Engineer: The target is a SET domain-containing protein-lysine N-methyltransferase: MYRIEDQVYAKETGHYGKSLFAKKSFKKDELVFVAFGPIVNQATKYTIPIDYQLKIDPTRPEGNLCKYICHSCEPNLGIRERTLFVAFKDIEKDEEVTVDYAMLGYEYGNELSGEERICHCGRESCRGKLGCYKELLQNLREKYRGYISDYLLKI

The starting nanobody, numbered sequentially along the chain, is: QVQLVESGGGLVQPGGSLRLSCAASGFTSDNYVLGWFRQDPGKEREFVAALHWRTGVTAYADSVKGRFTISRDNAKNTLYLQMNNPKPEDTAVYYCARHPINGRKGAKLLPDYWGQGTQVTVSS

Computed backbone of the complex, before any changes:
Amino acid sequence: MYRIEDQVYAKETGHYGKSLFAKKSFKKDELVFVAFGPIVNQATKYTIPIDYQLKIDPTRPEGNLCKYICHSCEPNLGIRERTLFVAFKDIEKDEEVTVDYAMLGYEYGNELSGEERICHCGRESCRGKLGCYKELLQNLREKYRGYISDYLLKI
Amino acid sequence: QVQLVESGGGLVQPGGSLRLSCAASGFTSDNYVLGWFRQDPGKEREFVAALHWRTGVTAYADSVKGRFTISRDNAKNTLYLQMNNPKPEDTAVYYCARHPINGRKGAKLLPDYWGQGTQVTVSS
Repeated sequence: MYRIEDQVYAKETGHYGKSLFAKKSFKKDELVFVAFGPIVNQATKYTIPIDYQLKIDPTRPEGNLCKYICHSCEPNLGIRERTLFVAFKDIEKDEEVTVDYAMLGYEYGNELSGEERICHCGRESCRGKLGCYKELLQNLREKYRGYISDYLLKI
Repeated sequence: QVQLVESGGGLVQPGGSLRLSCAASGFTSDNYVLGWFRQDPGKEREFVAALHWRTGVTAYADSVKGRFTISRDNAKNTLYLQMNNPKPEDTAVYYCARHPINGRKGAKLLPDYWGQGTQVTVSS
């Protein structure tokens, strides 16, 4: 059983809060961590969706470090099933680990302010806003195939 | 070398309009976020609006949504805030500011560069 603390660590990033960083190298498709925490039905800026109604709340005492996972428009993690965070590409030790939030959530409600929805990832392909699956363009859906939470994919 | 210079503040009547400008210089790329903040005496600076320069994506505080519009002119490297239907509660010093790159989930980002501010007074 993976322990998230053996795989990643949280670090303050100045006045921007905490993010997650790799404790070791990972190869593409390697499991990095599993989201864990109580199941809730109210979205917050920290919740990890597992379907259209239910979320993991990793901020509770039973939760884990996944509460610090950040968005990037050029991510190095993807999602398998609903809670498995796997390497989307090779990751070096001490590299920040990120997902595209469009891999996890269908759309935002009121859990983020307008200011908080602006993306500051700084990547060359930055889309300017935090992603959601509803707005994810087809070319990115294809790029992320196999790495999108499965509740977002109808069969 | 980054410089942000606001202009266009002044007195405005309720229901009127006013446009603030922020001349920006010293940036080496277009992948940054500029915003407007305001401050009442004795209070913390509060977010008003922001724009991601490269993409044109905008965000607004709920208190100004539908009344204020943030925009840019690439040729003049100038950020604008169009203030329509201002209210006495909009009276404040308005600042142009740059948000840092490397935003975090849910973090309240503090700008790392500020202009000098321009006073807007909405008569009661």

Analyst: All structures and outcomes here are computed, not measured in experiments.

Engineer: The first trial is A59->L/G103->P. The binder's A59, in CDR2, rests against target G114 and I118, and its G103, in CDR3, shares a backbone hydrogen bond with target H120. Is weaker binding predicted?

Analyst: Yes, much weaker binding is predicted, and no reliable pose emerges. Proline lacks a backbone NH and leucine needs more room, so either could be responsible.

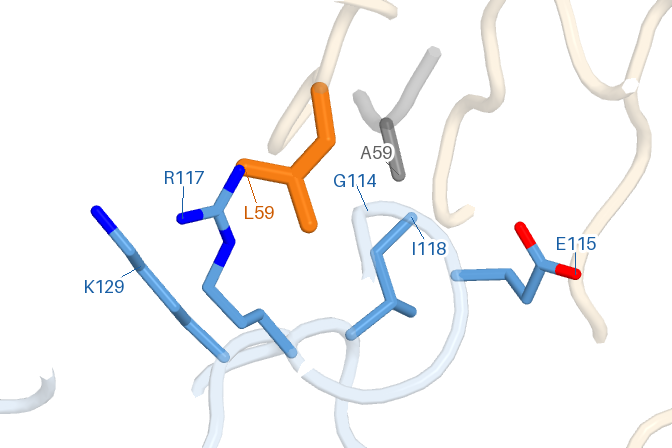
A59->L near target G114 and I118, with old side chains gray, new ones orange and target residues blue. Each close-up shows one of several predicted models, with close polar atoms joined by dashes; some don't hold up in repeat predictions, and the text doesn't count them.

Engineer: In CDR2, A50 grazes target I118 and H52 lies against target G128. Is A50->T/H52->Y predicted to make the binder stick better?

Analyst: No, predicted binding is far worse, again without a dependable pose. Both replacements are larger and may crowd this surface.

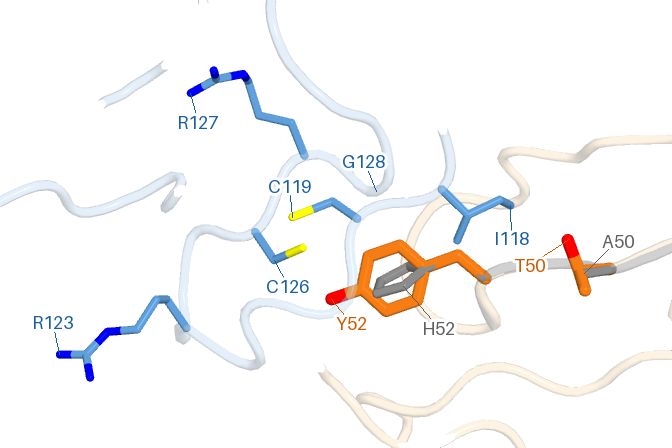
A50->T/H52->Y laid onto the earlier pose, near target I118 and G128.

Engineer: Suppose P100->L/R104->H were present in CDR3. P100 touches target Y16, while R104 lies along target T13, Y16, S19 and C70 and forms a salt bridge with E96. Would the modelled binder be poorer?

Analyst: No, it is predicted to be better and becomes the best design so far. H104 sits against target Y16 and H120, while L100 finds no consistent partner. A compact ring may suit that spot, though the pair shares the credit. The gain comes despite losing the salt bridge and binder N31's hydrogen bonds.

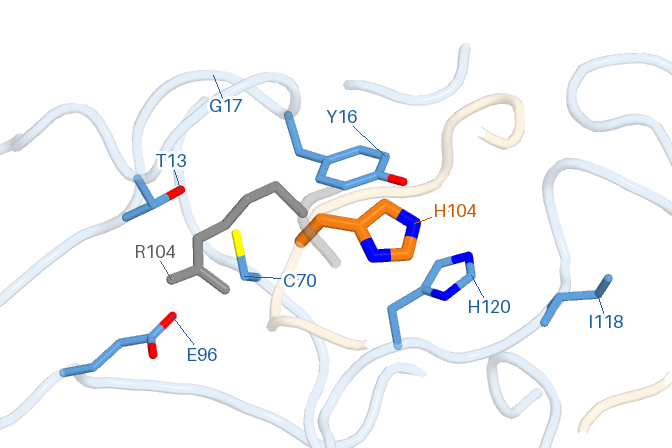
R104->H among target Y16, E96 and H120.

Engineer: Next is N102->G/G103->R/K105->R, all in CDR3. N102 touches target Y16, G103 bonds to H120's backbone, and K105 touches C70 and hydrogen-bonds to Y101 and I69's backbone. Is weaker binding expected?

Analyst: No, better binding is expected, so all three carry forward. G102 takes over the backbone bond to target H120, R103 forms a salt bridge with E96 despite nearby target R123, and R105 bonds to the backbones of K18 and Y68. Binder N31 regains its bonds too. Glycine's flexibility may help both arginines reach their partners.

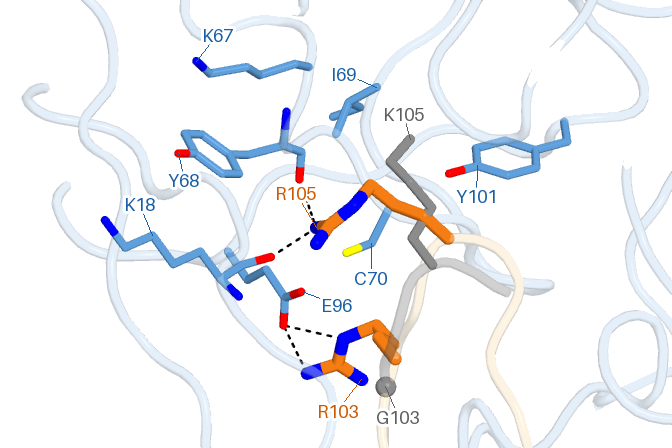
G103->R and K105->R near target E96, K18 and Y68.

Engineer: Does L51->R/R103->L/L109->V improve predicted binding? L51 in CDR2 has no regular target contact, R103 pairs with target E96, and L109 in CDR3 touches target E115 and I118, its backbone bonding to E115.

Analyst: No, modelled binding falls sharply. Neither R51 nor L103 engages the target, and V109 moves to Y16 and H120. Losing the salt bridge and the E115 bond plausibly contributes.

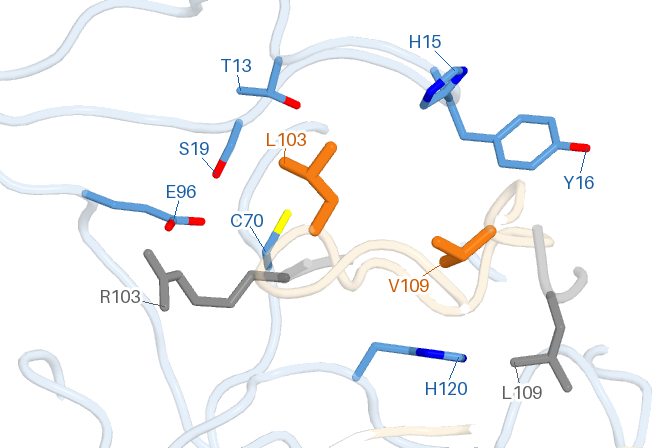
R103->L and L109->V near target E96, Y16 and H120.

Engineer: Suppose we had L51->F/K108->T, where CDR3's K108 leans on target E115 and L51 has no steady partner. Would that be predicted to be a poorer binder?

Analyst: Yes, much poorer in the prediction. F51 stays disengaged, T108 only brushes target H15, and binder H104 loses its backbone bond to target H71. Lysine may better suit the acidic E115, or phenylalanine may disturb the nanobody's own packing.

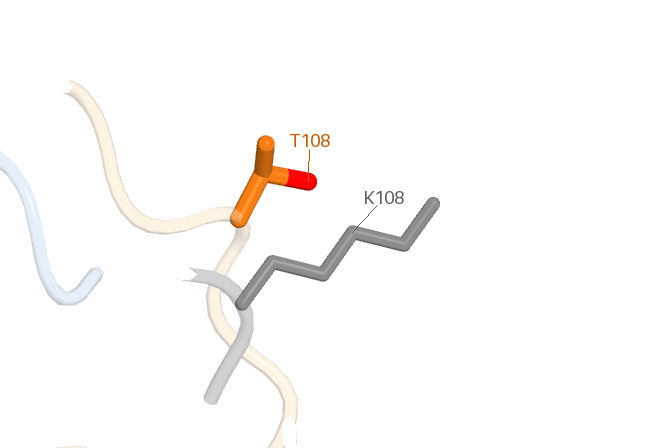
K108->T with the old binder laid onto the new pose, and no target residue close enough to draw.

Engineer: Now R103->K/R105->Y/L110->A. The arginines hold target E96 and the K18 and Y68 backbones, while CDR3's L110 covers target H15 and Y16. Is weaker binding expected than for the best design so far?

Analyst: Yes, far weaker binding is expected. K103 loses the salt bridge despite its charge, Y105 touches target Y46, Y68 and C70 without those hydrogen bonds, and A110 hardly reaches H15. Several anchors seem to loosen together.

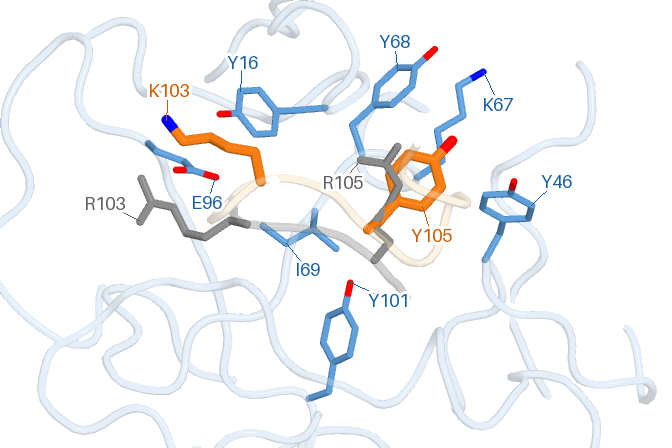
R103->K and R105->Y near target E96, Y46 and Y68.

Engineer: Does V33->M/R54->Y/L109->H help? V33 in CDR1 touches target I118, R54 in CDR2 forms a salt bridge with target E124, and L109 sits on E115 and I118.

Analyst: No, the prediction is far worse, with no trustworthy pose. Tyrosine cannot supply R54's charge, and both aliphatic contacts with I118 are altered, but I cannot separate the effects.

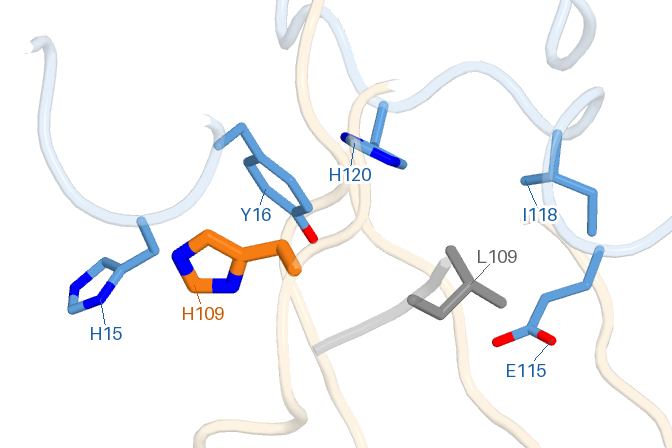
L109->H laid onto the earlier pose, near target E115 and I118.

Engineer: Suppose T58->R/H104->W were present. T58 in CDR2 skims target I118. H104 now nestles among target Y16, H120 and L130, hydrogen-bonding to H120 and H71's backbone. Would computed binding suffer?

Analyst: Yes, severely, as modelled. R58 finds no partner and W104 keeps only Y16. Tryptophan may be too bulky for a site where histidine both fits and forms hydrogen bonds.

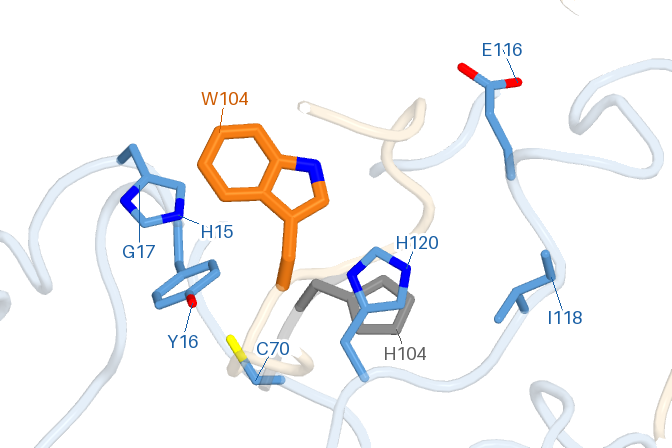
H104->W near target Y16 and H120.

Engineer: What about L109->I alone, at the leucine on target E115 and I118? Is weaker binding predicted?

Analyst: Yes, much weaker binding is predicted. I109 shifts to target Y16 and H120, as valine did, losing the E115 bond, and binder G106 releases target K45. Both replacements branch next to the backbone, which may disfavor this loop shape. Being hydrophobic is apparently not enough.

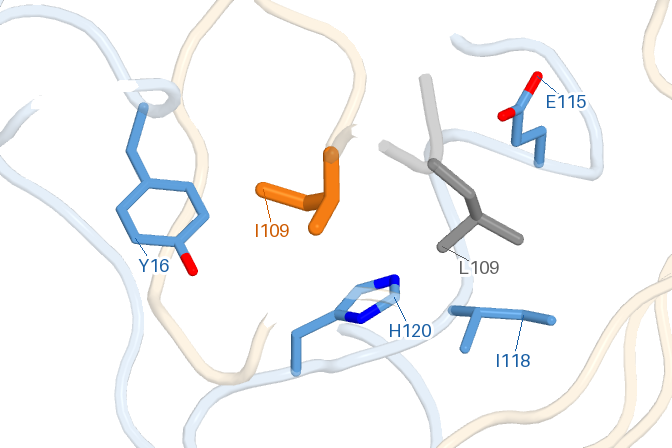
L109->I among target Y16, E115, I118 and H120.

Engineer: N31 in CDR1 hydrogen-bonds to the backbones of target G122 and R123. Is N31->D expected to make the binder stick better?

Analyst: No, predicted binding is worse. D31 touches G122 without either bond, and binder R54 loses its salt bridge to target E124. Aspartate lacks asparagine's hydrogen-bond donor, and its charge may be unwelcome near E124.

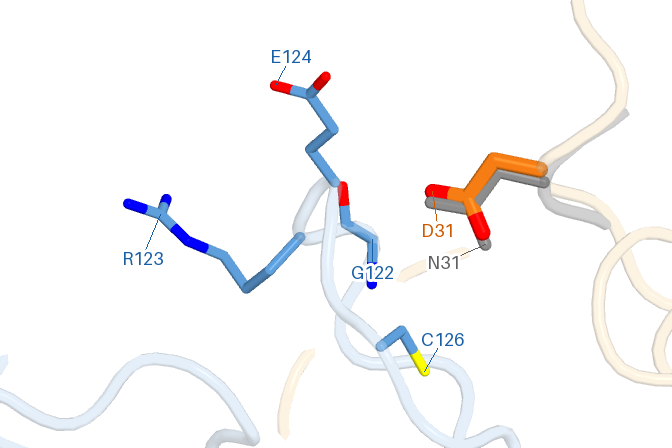
N31->D beside target G122, R123 and E124.

Engineer: Suppose we had G102->N/L110->R. G102's backbone bonds to target H120, and L110 covers H15 and Y16, with a backbone bond to Y16. Is that a poorer binder, as modelled?

Analyst: Yes, far poorer by prediction. N102 makes backbone bonds with target H120 and C121, but R110 holds only H15, and binder L100 loses its H15 contact. Disrupted leucine packing on these target rings may be the cost.

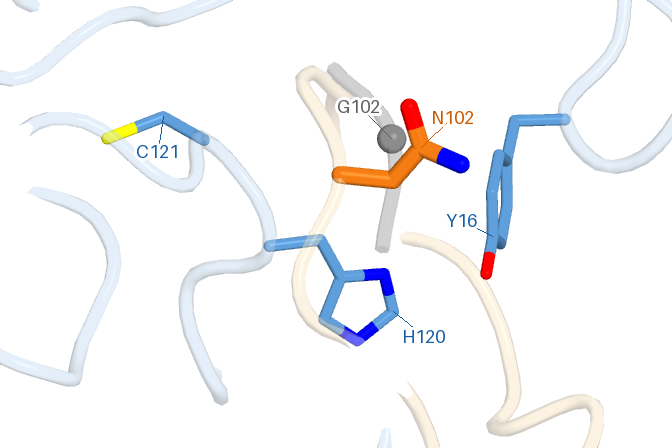
G102->N near target Y16, H120 and C121.

Engineer: Next, R54->S/G102->D/R105->K, at residues that hold target E124, H120, and the K18 and Y68 backbones respectively. Is weaker binding expected here?

Analyst: Yes, a large drop is expected. S54 loses contact, D102 merely grazes target Y16, and K105 retains only C70. Losing polar links in three places probably explains it.

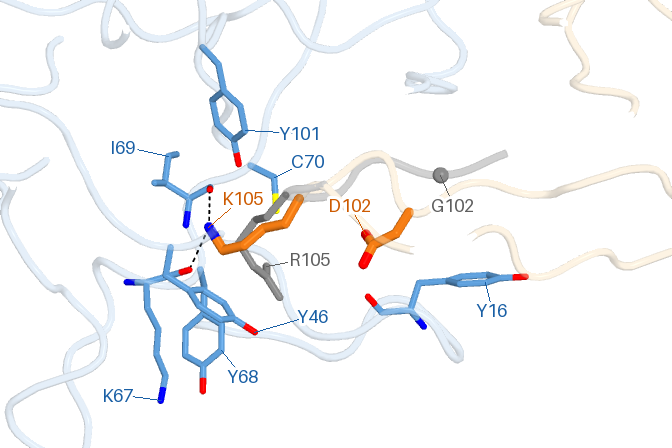
G102->D and R105->K near target Y16, Y68 and C70.

Engineer: Does N31->R/A107->W improve things? N31 bonds to target G122 and R123, and CDR3's A107 sits against target Y16.

Analyst: No, computed binding is much worse. R31 keeps only the G122 bond, while W107 leaves Y16 and scarcely touches target K45 and E116. The space beside Y16 may admit only a small residue.

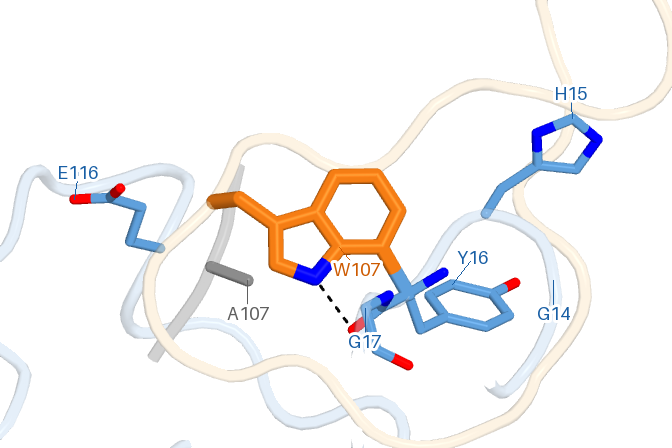
A107->W near target Y16 and E116, with the old binder laid onto the new pose.

Engineer: Suppose I101->M/G102->N/R105->K were present. CDR3's I101 touches target H120, G102 bonds to it, and R105 lies along target Y46 and Y68 through C70. Would predicted binding be poorer?

Analyst: Yes, far poorer as modelled. M101 nearly loses H120, but N102 keeps a backbone bond to it, and K105 bonds to target K67, I69 and Y101. These contacts do not readily explain so large a drop.

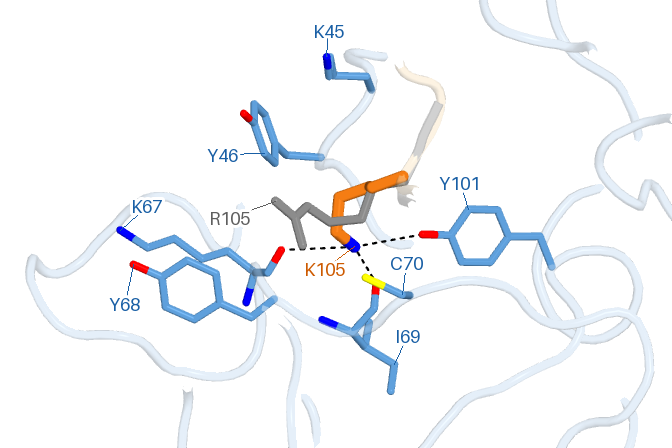
R105->K near target K67, I69 and Y101.

Engineer: Consider T55->F/L100->F/L110->Y. T55 in CDR2 touches target R127, and both leucines rest on target H15 and Y16. Is this variant predicted to bind less well?

Analyst: Yes, far weaker binding is predicted, and the pose is unresolved. Three added aromatic rings may simply overcrowd the interface.

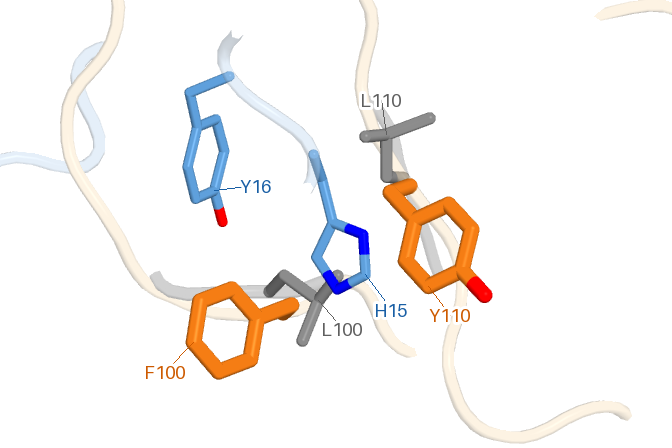
L100->F and L110->Y beside target H15 and Y16.

Engineer: Does N31->R/V33->L/T55->M strengthen modelled binding? The old residues meet target G122 and R123, I118, and R127 respectively.

Analyst: No, predicted binding is much worse, with no convincing pose. Every side chain grows, which this stretch of the target may not accommodate.

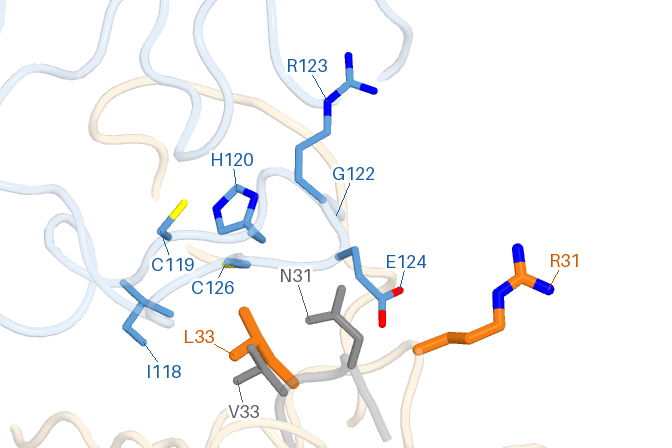
N31->R and V33->L near target I118, G122 and R123.

Engineer: Suppose H99->A were present. In the best design so far, this CDR3 histidine has no lasting target contact. Would the modelled binder be poorer?

Analyst: No, it is predicted to be better, and the mutation is kept. A99 only brushes target Y16, but binder R103 gains a hydrogen bond to target C121's backbone. Removing the ring may let the loop settle, an indirect benefit.

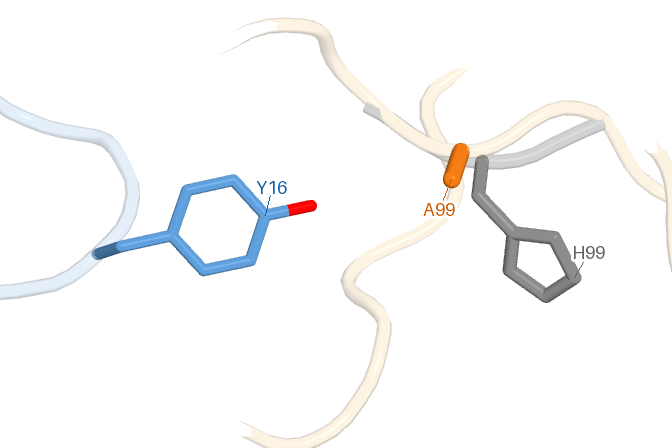
H99->A near target Y16.

Engineer: Which design is best overall?

Analyst: The one carrying H99->A/P100->L/N102->G/G103->R/R104->H/K105->R, predicted to bind far better than the start, with a confidently modelled interface: QVQLVESGGGLVQPGGSLRLSCAASGFTSDNYVLGWFRQDPGKEREFVAALHWRTGVTAYADSVKGRFTISRDNAKNTLYLQMNNPKPEDTAVYYCARALIGRHRGAKLLPDYWGQGTQVTVSS

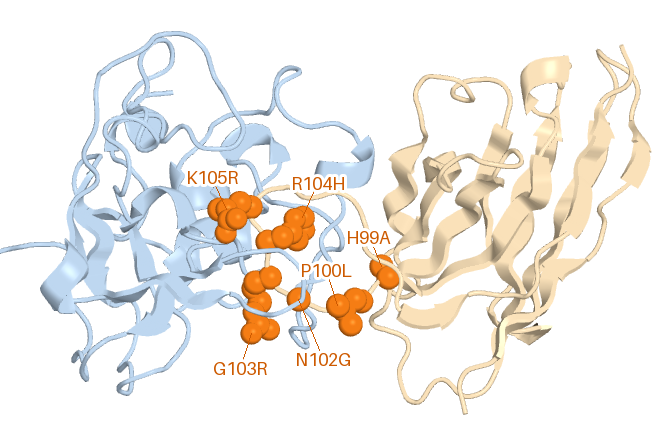
The final complex, with the target pale blue, the binder pale orange and side chains changed from the start as orange spheres.

Engineer: So what does this target want from a binder?

Analyst: The predictions favor a closely fitted CDR3. That means small residues at 99 and 107, glycine at 102 against target H120, and histidine at 104 between target Y16 and H120. Arginines at 103 and 105 reach target E96 and the K18 and Y68 backbones. Leucines at 100 and 110 cover target H15 and Y16, while K108 and L109 meet E115. Outside CDR3, the predictions favor N31 bonding to the target backbone, V33 on I118, and R54 paired with E124.

They argue against isoleucine at 109 and aspartate at 31, each tried alone. Less certainly, since those mutations came in groups, they disfavor extra bulk around target Y16, I118 and G128, and replacing the contacting arginines, even with lysine.